# Mutating a nanobody against an FeS cluster biogenesis protein

The target was an FeS cluster biogenesis domain-containing protein from Actinomycetes, possibly a single domain of a longer chain. Its binding site consisted mostly of strands, with contributions from loops and helices, and mixed hydrophobic with polar side chains.

Target sequence: MLAMTDAAAEAISALTSQDGQQAAGLRFAVREENESGAQLALSIAPAPEDGDQVLGTDSGARVFLEPQAATFLDDKVLDVQQDEQGQLNFAVMQQEG

Starting nanobody sequence: QVQLVESGGGLVQAGDSLRLSCAASGLTLDDYVNGWFRQAPGREREFVASIYGGDGRTYGTDSVKGRFAISRDNAKNTMYLQMNSLKPEDTAVYYCAAGRSYDDFVLWDYWGQGTQVTVSS

Structure prediction before any mutation:
């Protein structure tokens, strides 16, 4: 199961709360497979699609994982850092362990 | 197979310059946002600089602004970090990364193994 840092969960909650859309979430899908793995596609979605894995946190973050993305992300952790320009930089990294 | 391989790290003195390289294979850097991060002992990994595919727009963290410059050579599929006026606080392992830009964020899902930069006073 994809793990998220507290920082990532807070950033996702902020991104998906725009204009009062409380059911919205950050959706991960697989765009295409290359020779080294899958390319992820990210979007802010108003609701999960059928078959999506839904993750939530106490901070109200909602994440929707297409089944193929859920498989790819099963051993990963999602972190985030905001730079001085306000740009969010999400990192998908291998879980230790 | 995607690989990002850093080189050019080493031990230098304060005020010196150093150029890091990151050679990519298995992906085309121009299709991605390319970036450098660094991690000093006992600290969290921090964003240093990025360059966008296509228009080549660059960004850098305030602590390195005016001293470090990121660039890319598409013919060699290689990105660079030119580090000038180095300070002891720049000592860290430097990682290159590649990611995709979305409207509100970048997702960094390819990483190098890191190269050590040590700046002595």
């Amino acid at each position: 199961m994809l793990a998220m840092t507290d920082a990532a969960a807070e950033a996702i909650s902020a991104l998906t709360s725009q204009d009062g859309q409380q059911a919205a979430g950050l959706r991960f899908a697989v765009r295409e497979e290359n020779e080294s793995g899958a390319q992820l596609a990210l979007s802010i979605a108003p609701a999960p699609e059928d078959g999506d894995q839904v993750l939530g946190t106490d901070s109200g973050a909602r994440v929707f994982l297409e089944p193929q993305a859920a498989t790819f992300l099963d051993d990963k952790v999602l972190d985030v850092q905001q730079d001085e320009q306000g740009q969010l930089n999400f990192a998908v990294m291998q879980q230790e362990g | 197979q995607v690989q990002l391989v850093e080189s050019g790290g080493g031990l230098v003195q304060a005020g010196d310059s150093l150029r890091l390289s990151c050679a990519a294979s298995g992906l085309t850097l121009d299709d991605y946002v390319n970036g450098w991060f660094r991690q000093a002992p006992g600290r969290e990994r921090e964003f240093v600089a990025s360059i966008y595919g296509g228009d080549g727009r660059t960004y850098g963290t305030d602590s390195v602004k005016g001293r470090f410059a990121i660039s890319r050579d598409n013919a060699k599929n290689t990105m660079y970090l030119q580090m000038n006026s180095l300070k002891p606080e720049d000592t860290a392992v430097y990682y290159c990364a590649a990611g995709r830009s979305y409207d509100d964020f970048v997702l960094w899902d390819y990483w190098g193994q890191g190269t050590q930069v040590t700046v002595s006073s």

All structures and binding outcomes here came from computational prediction, and none was measured. Residues are numbered sequentially along each chain, without an antibody numbering scheme.

The starting nanobody engaged the target mainly through CDR3, its third antigen-binding loop, where V106 and W108 formed backbone hydrogen bonds with target strand residues L88, F90 and V92. A script chose the mutations and made each variant from the working design, the best one found up to that point.

## R100E + D104R

In predicted binding, R100E + D104R left the nanobody about on par with the starting design. In CDR3, R100 had sat near the similarly positive target R31, whereas E100 hydrogen-bonded to target Q39. R104 kept the contact with target L15 and added a hydrogen bond to Q18. However, binder L107 and W108 lost contacts with target V92, and binder W111 with M93, which may have offset the gains. Neither mutation was kept from this variant.

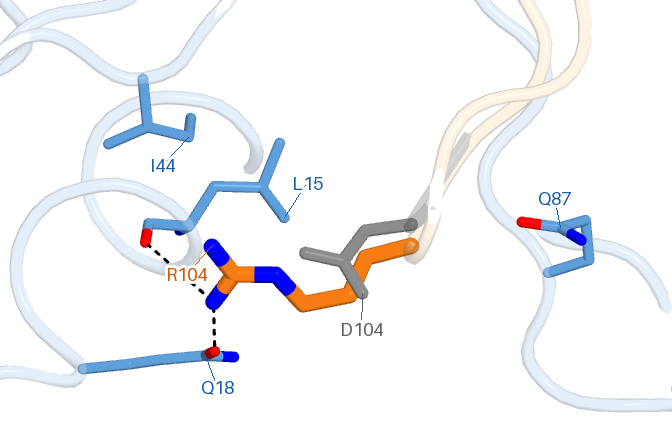
D104R is shown near target L15, Q18 and Q87, with the old side chain gray, the new one orange and target residues blue. Dashes in these pictures mark polar contacts in a single prediction; a bond that most other predictions lack is treated as absent in the text.

## R100G + Y102K

Predicted binding fell after R100G + Y102K. In CDR3, Y102 had rested against target L42 and hydrogen-bonded to the backbone of L40 and L42. The variant could not be placed reliably on the target, so its contacts were unknown. Losing the tyrosine or loosening the loop with glycine may have outweighed any relief of repulsion from target R31.

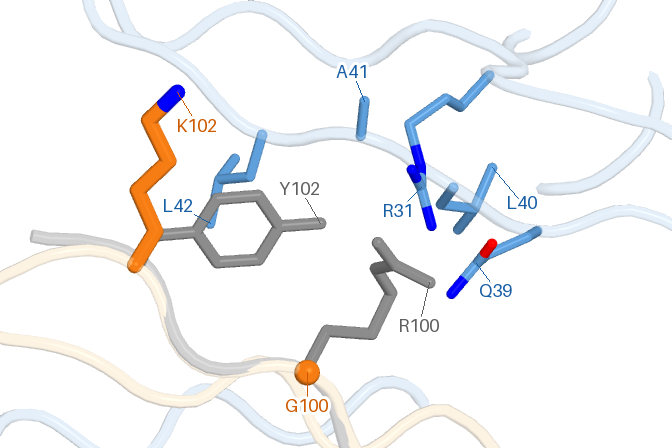
R100G + Y102K is shown with target R31, Q39, L40 and L42.

## F105T

In silico, F105T lowered the expected affinity. F105 of CDR3 had nestled among target L15, L26, L42, L88 and F90, a hydrophobic cluster spanning helix and strands. No dependable arrangement emerged with threonine, which was probably too small and polar to replace the ring.

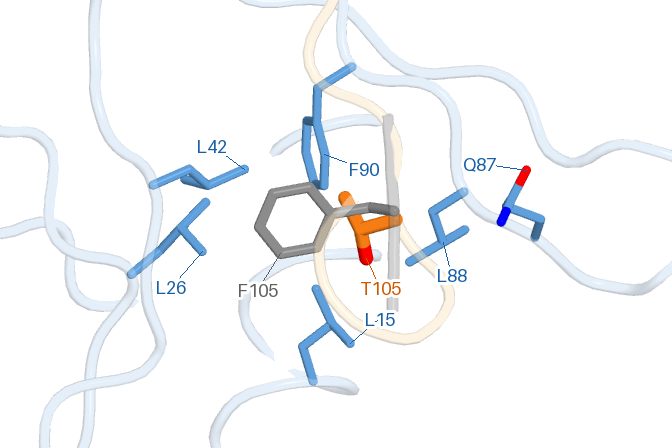
F105T is shown among target L15, L26, L42, L88 and F90.

## Y32F + F105R

The Y32F + F105R variant showed reduced binding in the prediction, and its position on the target was uncertain. Y32F removed the hydroxyl from a CDR1 residue that had hydrogen-bonded to target Q39, while F105R put a charge where the hydrophobic cluster had held a ring. The threonine result made F105R a likely contributor, although Y32F could also have hurt.

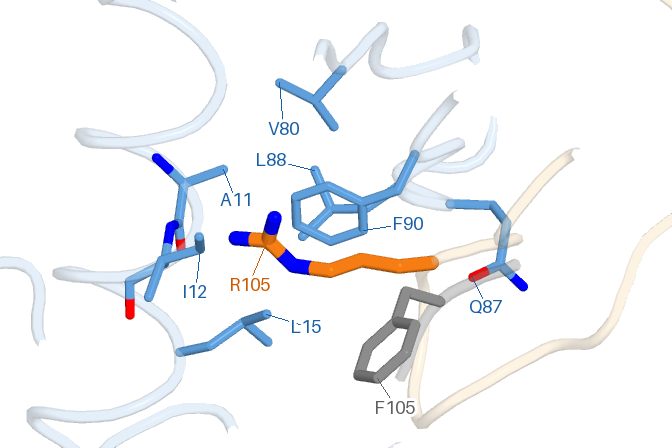
F105R, overlaid on the earlier design's pose, is shown near target L15, L88 and F90.

## G26P + D109L

G26P + D109L made the nanobody far superior to the working design in predicted binding. D109 in CDR3 had only grazed target L40 and V92, whereas leucine settled against both. In CDR1, P26 brushed target E35 and S36, where glycine had made no consistent contact. Replacing a charge with a hydrocarbon beside two hydrophobic residues offered the clearest explanation, but the mutations were not tested separately. Both entered the working design.

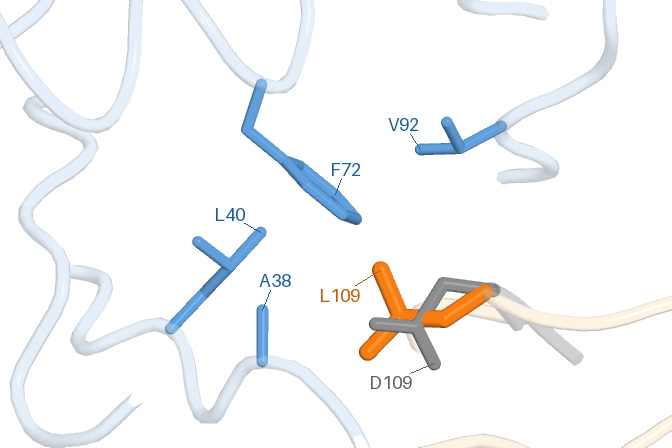
D109L is shown with target A38, L40, F72 and V92.

## L27R + W108N

Modelled binding dropped sharply after L27R + W108N, and no reliable complex emerged. L27 in CDR1 had touched target S36. Binder W108 had lain against target N89 and hydrogen-bonded to it, besides pairing with the backbone of F90 and V92. Its large ring may have steadied that pairing, though the new arginine could also have been disruptive.

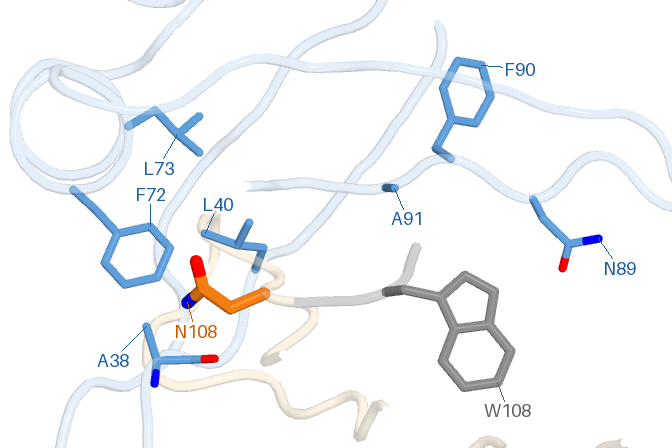
W108N, overlaid on the earlier design's pose, is shown near target N89, F90 and A91.

## Y102W + D104W

Y102W + D104W was predicted to lower affinity. W102 still leaned on target L42 but lacked tyrosine's hydrogen bond to the L40 backbone. W104 stayed against target L15, exchanging a backbone hydrogen bond to Q87 for one with L88. The lost bond at 102, or the bulk of two tryptophans in CDR3, could explain the decline.

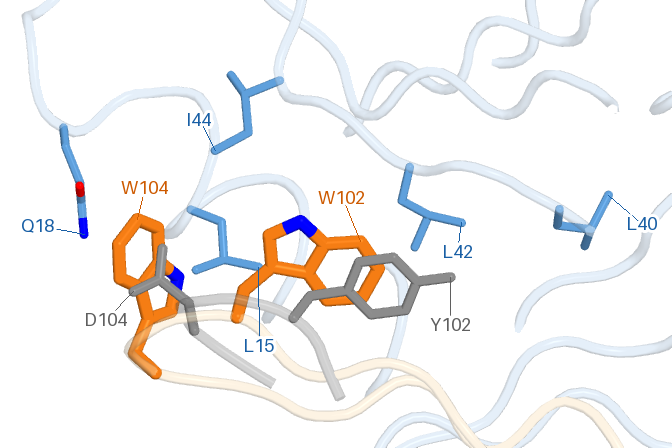
Y102W + D104W is shown with target L15, Q18, L40 and L42.

## Y102P

The Y102P variant showed weaker computed binding. Proline retained contact with target L42, and binder L107 gained one with target F28, but the hydrogen bond to the L40 backbone disappeared. This single mutation suggested that nonpolar contact alone was insufficient at 102, although proline may also have constrained the loop unfavorably.

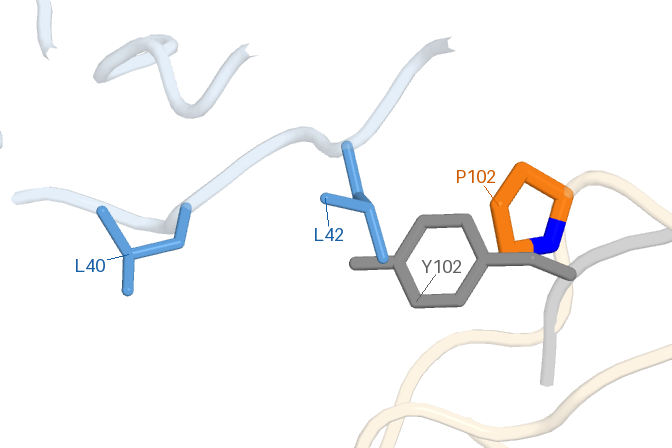
Y102P is shown beside target L40 and L42.

## W108Y + L109D

In modelled binding, W108Y + L109D was inferior to the working design. Y108 preserved the backbone pairing and still touched target N89, but no longer hydrogen-bonded to it. Restoring aspartate at 109 reduced the contacts with target L40 and V92 to a light brush of L40. This fitted a preference for leucine at 109, without separating it from the effect of losing tryptophan.

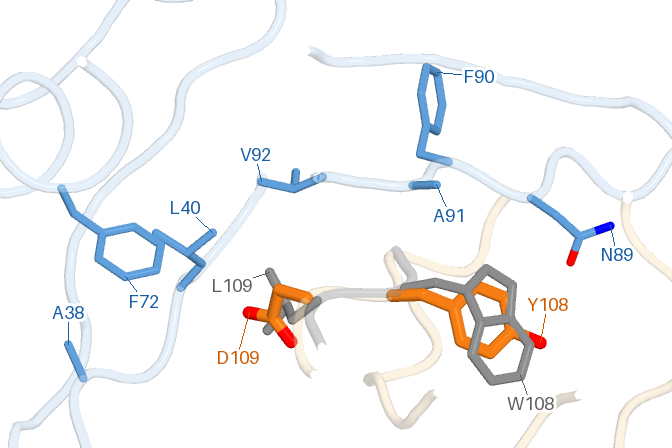
W108Y + L109D is shown with target L40, N89, F90 and V92.

## L27T + D104M

Expected binding declined after L27T + D104M. The shorter T27 scarcely reached target S36. M104 remained against target L15 but lost the backbone hydrogen bond to Q87. Either loss could have mattered, and the working design still carried only G26P + D109L.

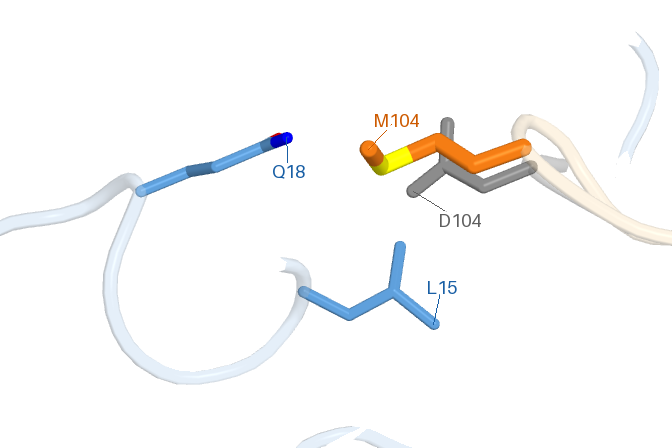
D104M is shown near target L15 and Q18.

## W108V + L109F

In silico, W108V + L109F greatly lowered the expected affinity. The original pair had gripped the target strand from N89 to V92 and covered L40, but the variant yielded no trustworthy complex for comparison. Valine may have been too small at 108, or phenylalanine too bulky at 109. Hydrophobicity alone apparently did not suffice in this stretch.

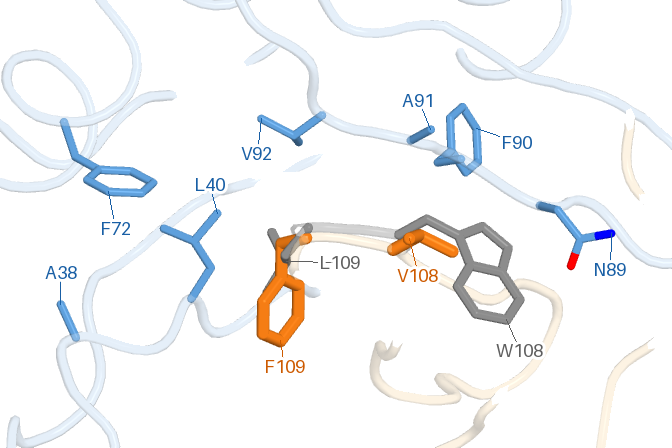
W108V + L109F is shown with target L40, F72, N89 and V92.

## G53P + D104R

The G53P + D104R variant showed improved binding in the prediction. R104 kept the contact with target L15 and, while losing the backbone hydrogen bond to Q87, formed a salt bridge with D19. Arginine's long stem can lie along a leucine while its charged tip reaches an acid. Position 53 in CDR2 made no lasting target contact before or after, but proline could have helped indirectly by stiffening that loop. Both mutations were carried forward.

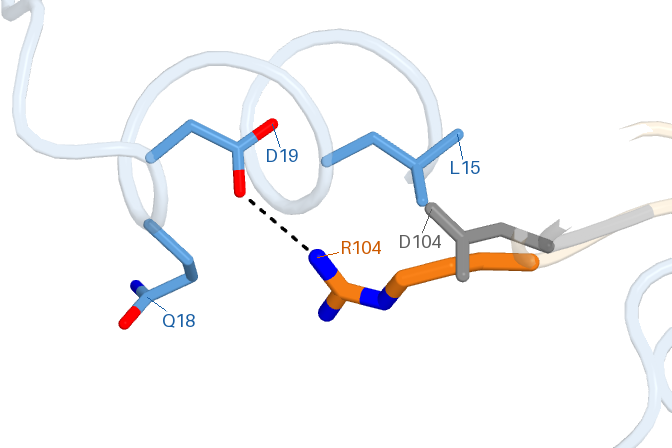
D104R is shown with target L15, Q18 and D19.

## R100E

R100E made the nanobody far superior in predicted binding and joined the working design. In the preceding design, R100 lay near the positive target R31. Glutamate removed that likely repulsion, fitted against target Q39 and L40, and hydrogen-bonded to the L40 backbone. Binder Y32 and Y102 gained bonds to the backbone of target A38 and L42, respectively, although F105 and L107 shed some hydrophobic contact.

R100E + D104R had made little difference to the starting design, so the benefit appeared to depend on the other mutations acquired since.

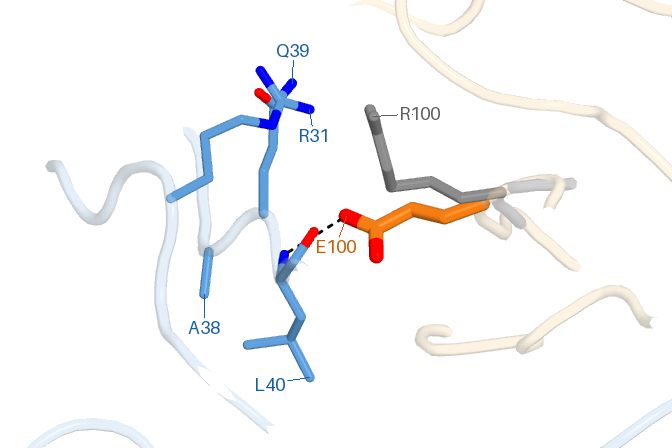
R100E is shown with target R31, A38, Q39 and L40.

## E100D + Y102F

Computed binding weakened after E100D + Y102F. The shorter D100 kept its hydrogen bond to the target L40 backbone but no longer nestled against that residue. F102 touched target L40, A41 and L42, yet without a hydroxyl it lost the bonds to their strand's backbone. New contacts from binder D31 and L107 apparently did not compensate for these two conservative changes.

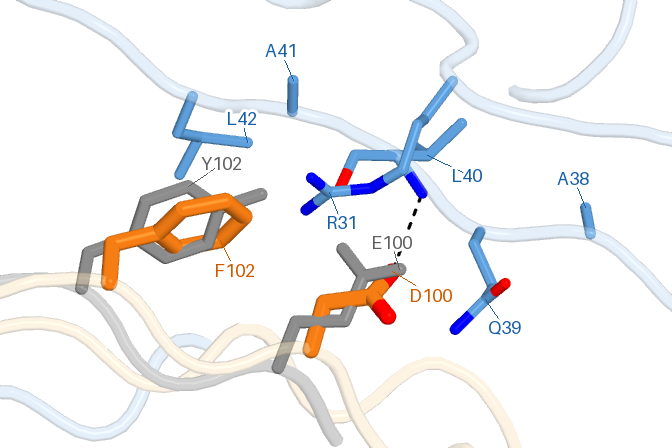
E100D + Y102F is shown with target Q39, L40, A41 and L42.

## R104L + Y110S

R104L + Y110S was predicted to lower affinity substantially. Leucine preserved the contact with target L15, and R104's salt bridge was already absent from the working design. Y110 in CDR3 had rested against target F72 and hydrogen-bonded to the A38 backbone, whereas serine made no persistent contact. Binder Y32 also lost its bond to A38. These changes pointed toward Y110S, though its effect was not isolated.

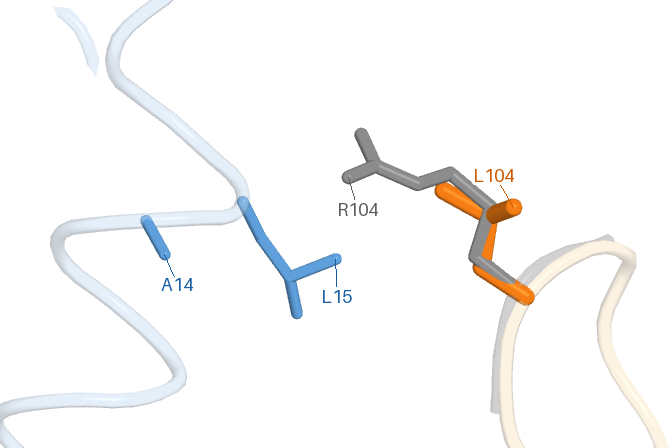
R104L is shown beside target A14 and L15.

## Y102R

The Y102R variant showed greatly reduced binding in the model. Arginine kept a hydrogen bond to the target L42 backbone but lost the ring's close fit against L42 and the bond to L40. Binder Y32, F37 and E100 also lost contacts with target A38, N89 and Q39, respectively. A flexible hydrogen-bond donor seemed a poor substitute for one held on a rigid ring.

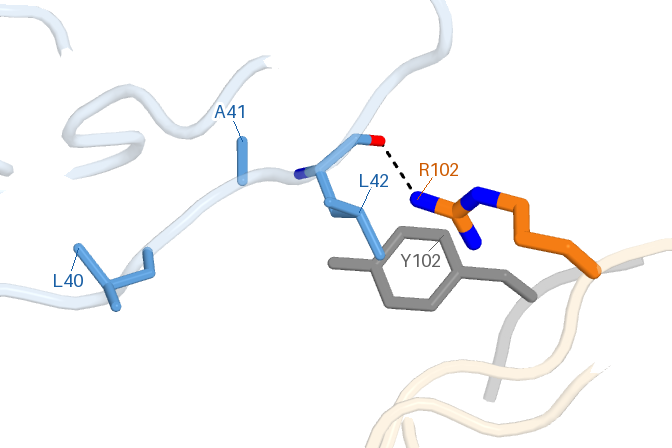
Y102R is shown with target L40, A41 and L42.

## The resulting design

The best design carried G26P + G53P + R100E + D104R + D109L. It was predicted to bind far better than the starting nanobody, with a confidently modelled interface.

Final sequence: QVQLVESGGGLVQAGDSLRLSCAASPLTLDDYVNGWFRQAPGREREFVASIYPGDGRTYGTDSVKGRFAISRDNAKNTMYLQMNSLKPEDTAVYYCAAGESYDRFVLWLYWGQGTQVTVSS

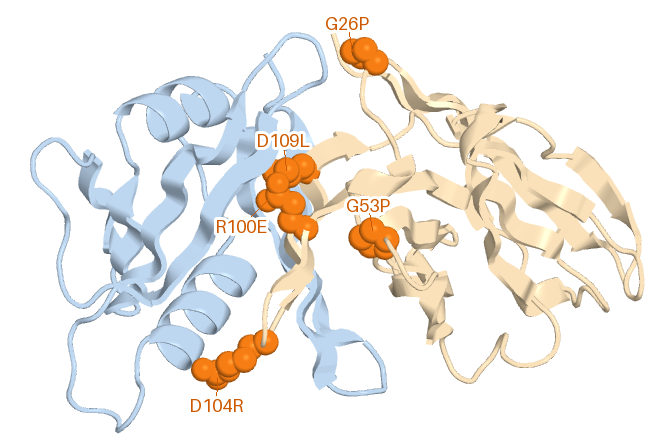
The whole final complex is shown with the target pale blue, the binder pale orange and side chains that differ from the start as orange spheres.

## What this target wants from a binder

The predictions favored a CDR3 whose backbone, at V106 and W108, paired with the target strand from L88 to V92. Around that pairing, they favored phenylalanine at 105 in the hydrophobic cluster, tryptophan at 108 beside target N89, and leucine at 109 against L40 and V92.

Along target A38 to L42, the favored side chains combined close contact with hydrogen bonds to the backbone: glutamate at binder position 100 and tyrosines at 32, 102 and 110. Single mutations gave the firmest support to E100, Y102 and F105. The gains with P26, P53, R104 and L109 came in pairs, so their individual shares remained uncertain.

The predictions argued against a small polar or charged residue at 105, any tested replacement of Y102, and, once the other mutations were present, arginine at 100 near target R31. More tentatively, they disfavored shrinking W108 or Y110 and returning an acid to 109. No variant with a hydrophobic residue at 104 improved predicted binding, a reminder to match each side chain's shape and hydrogen bonding to its neighbors before adding nonpolar surface.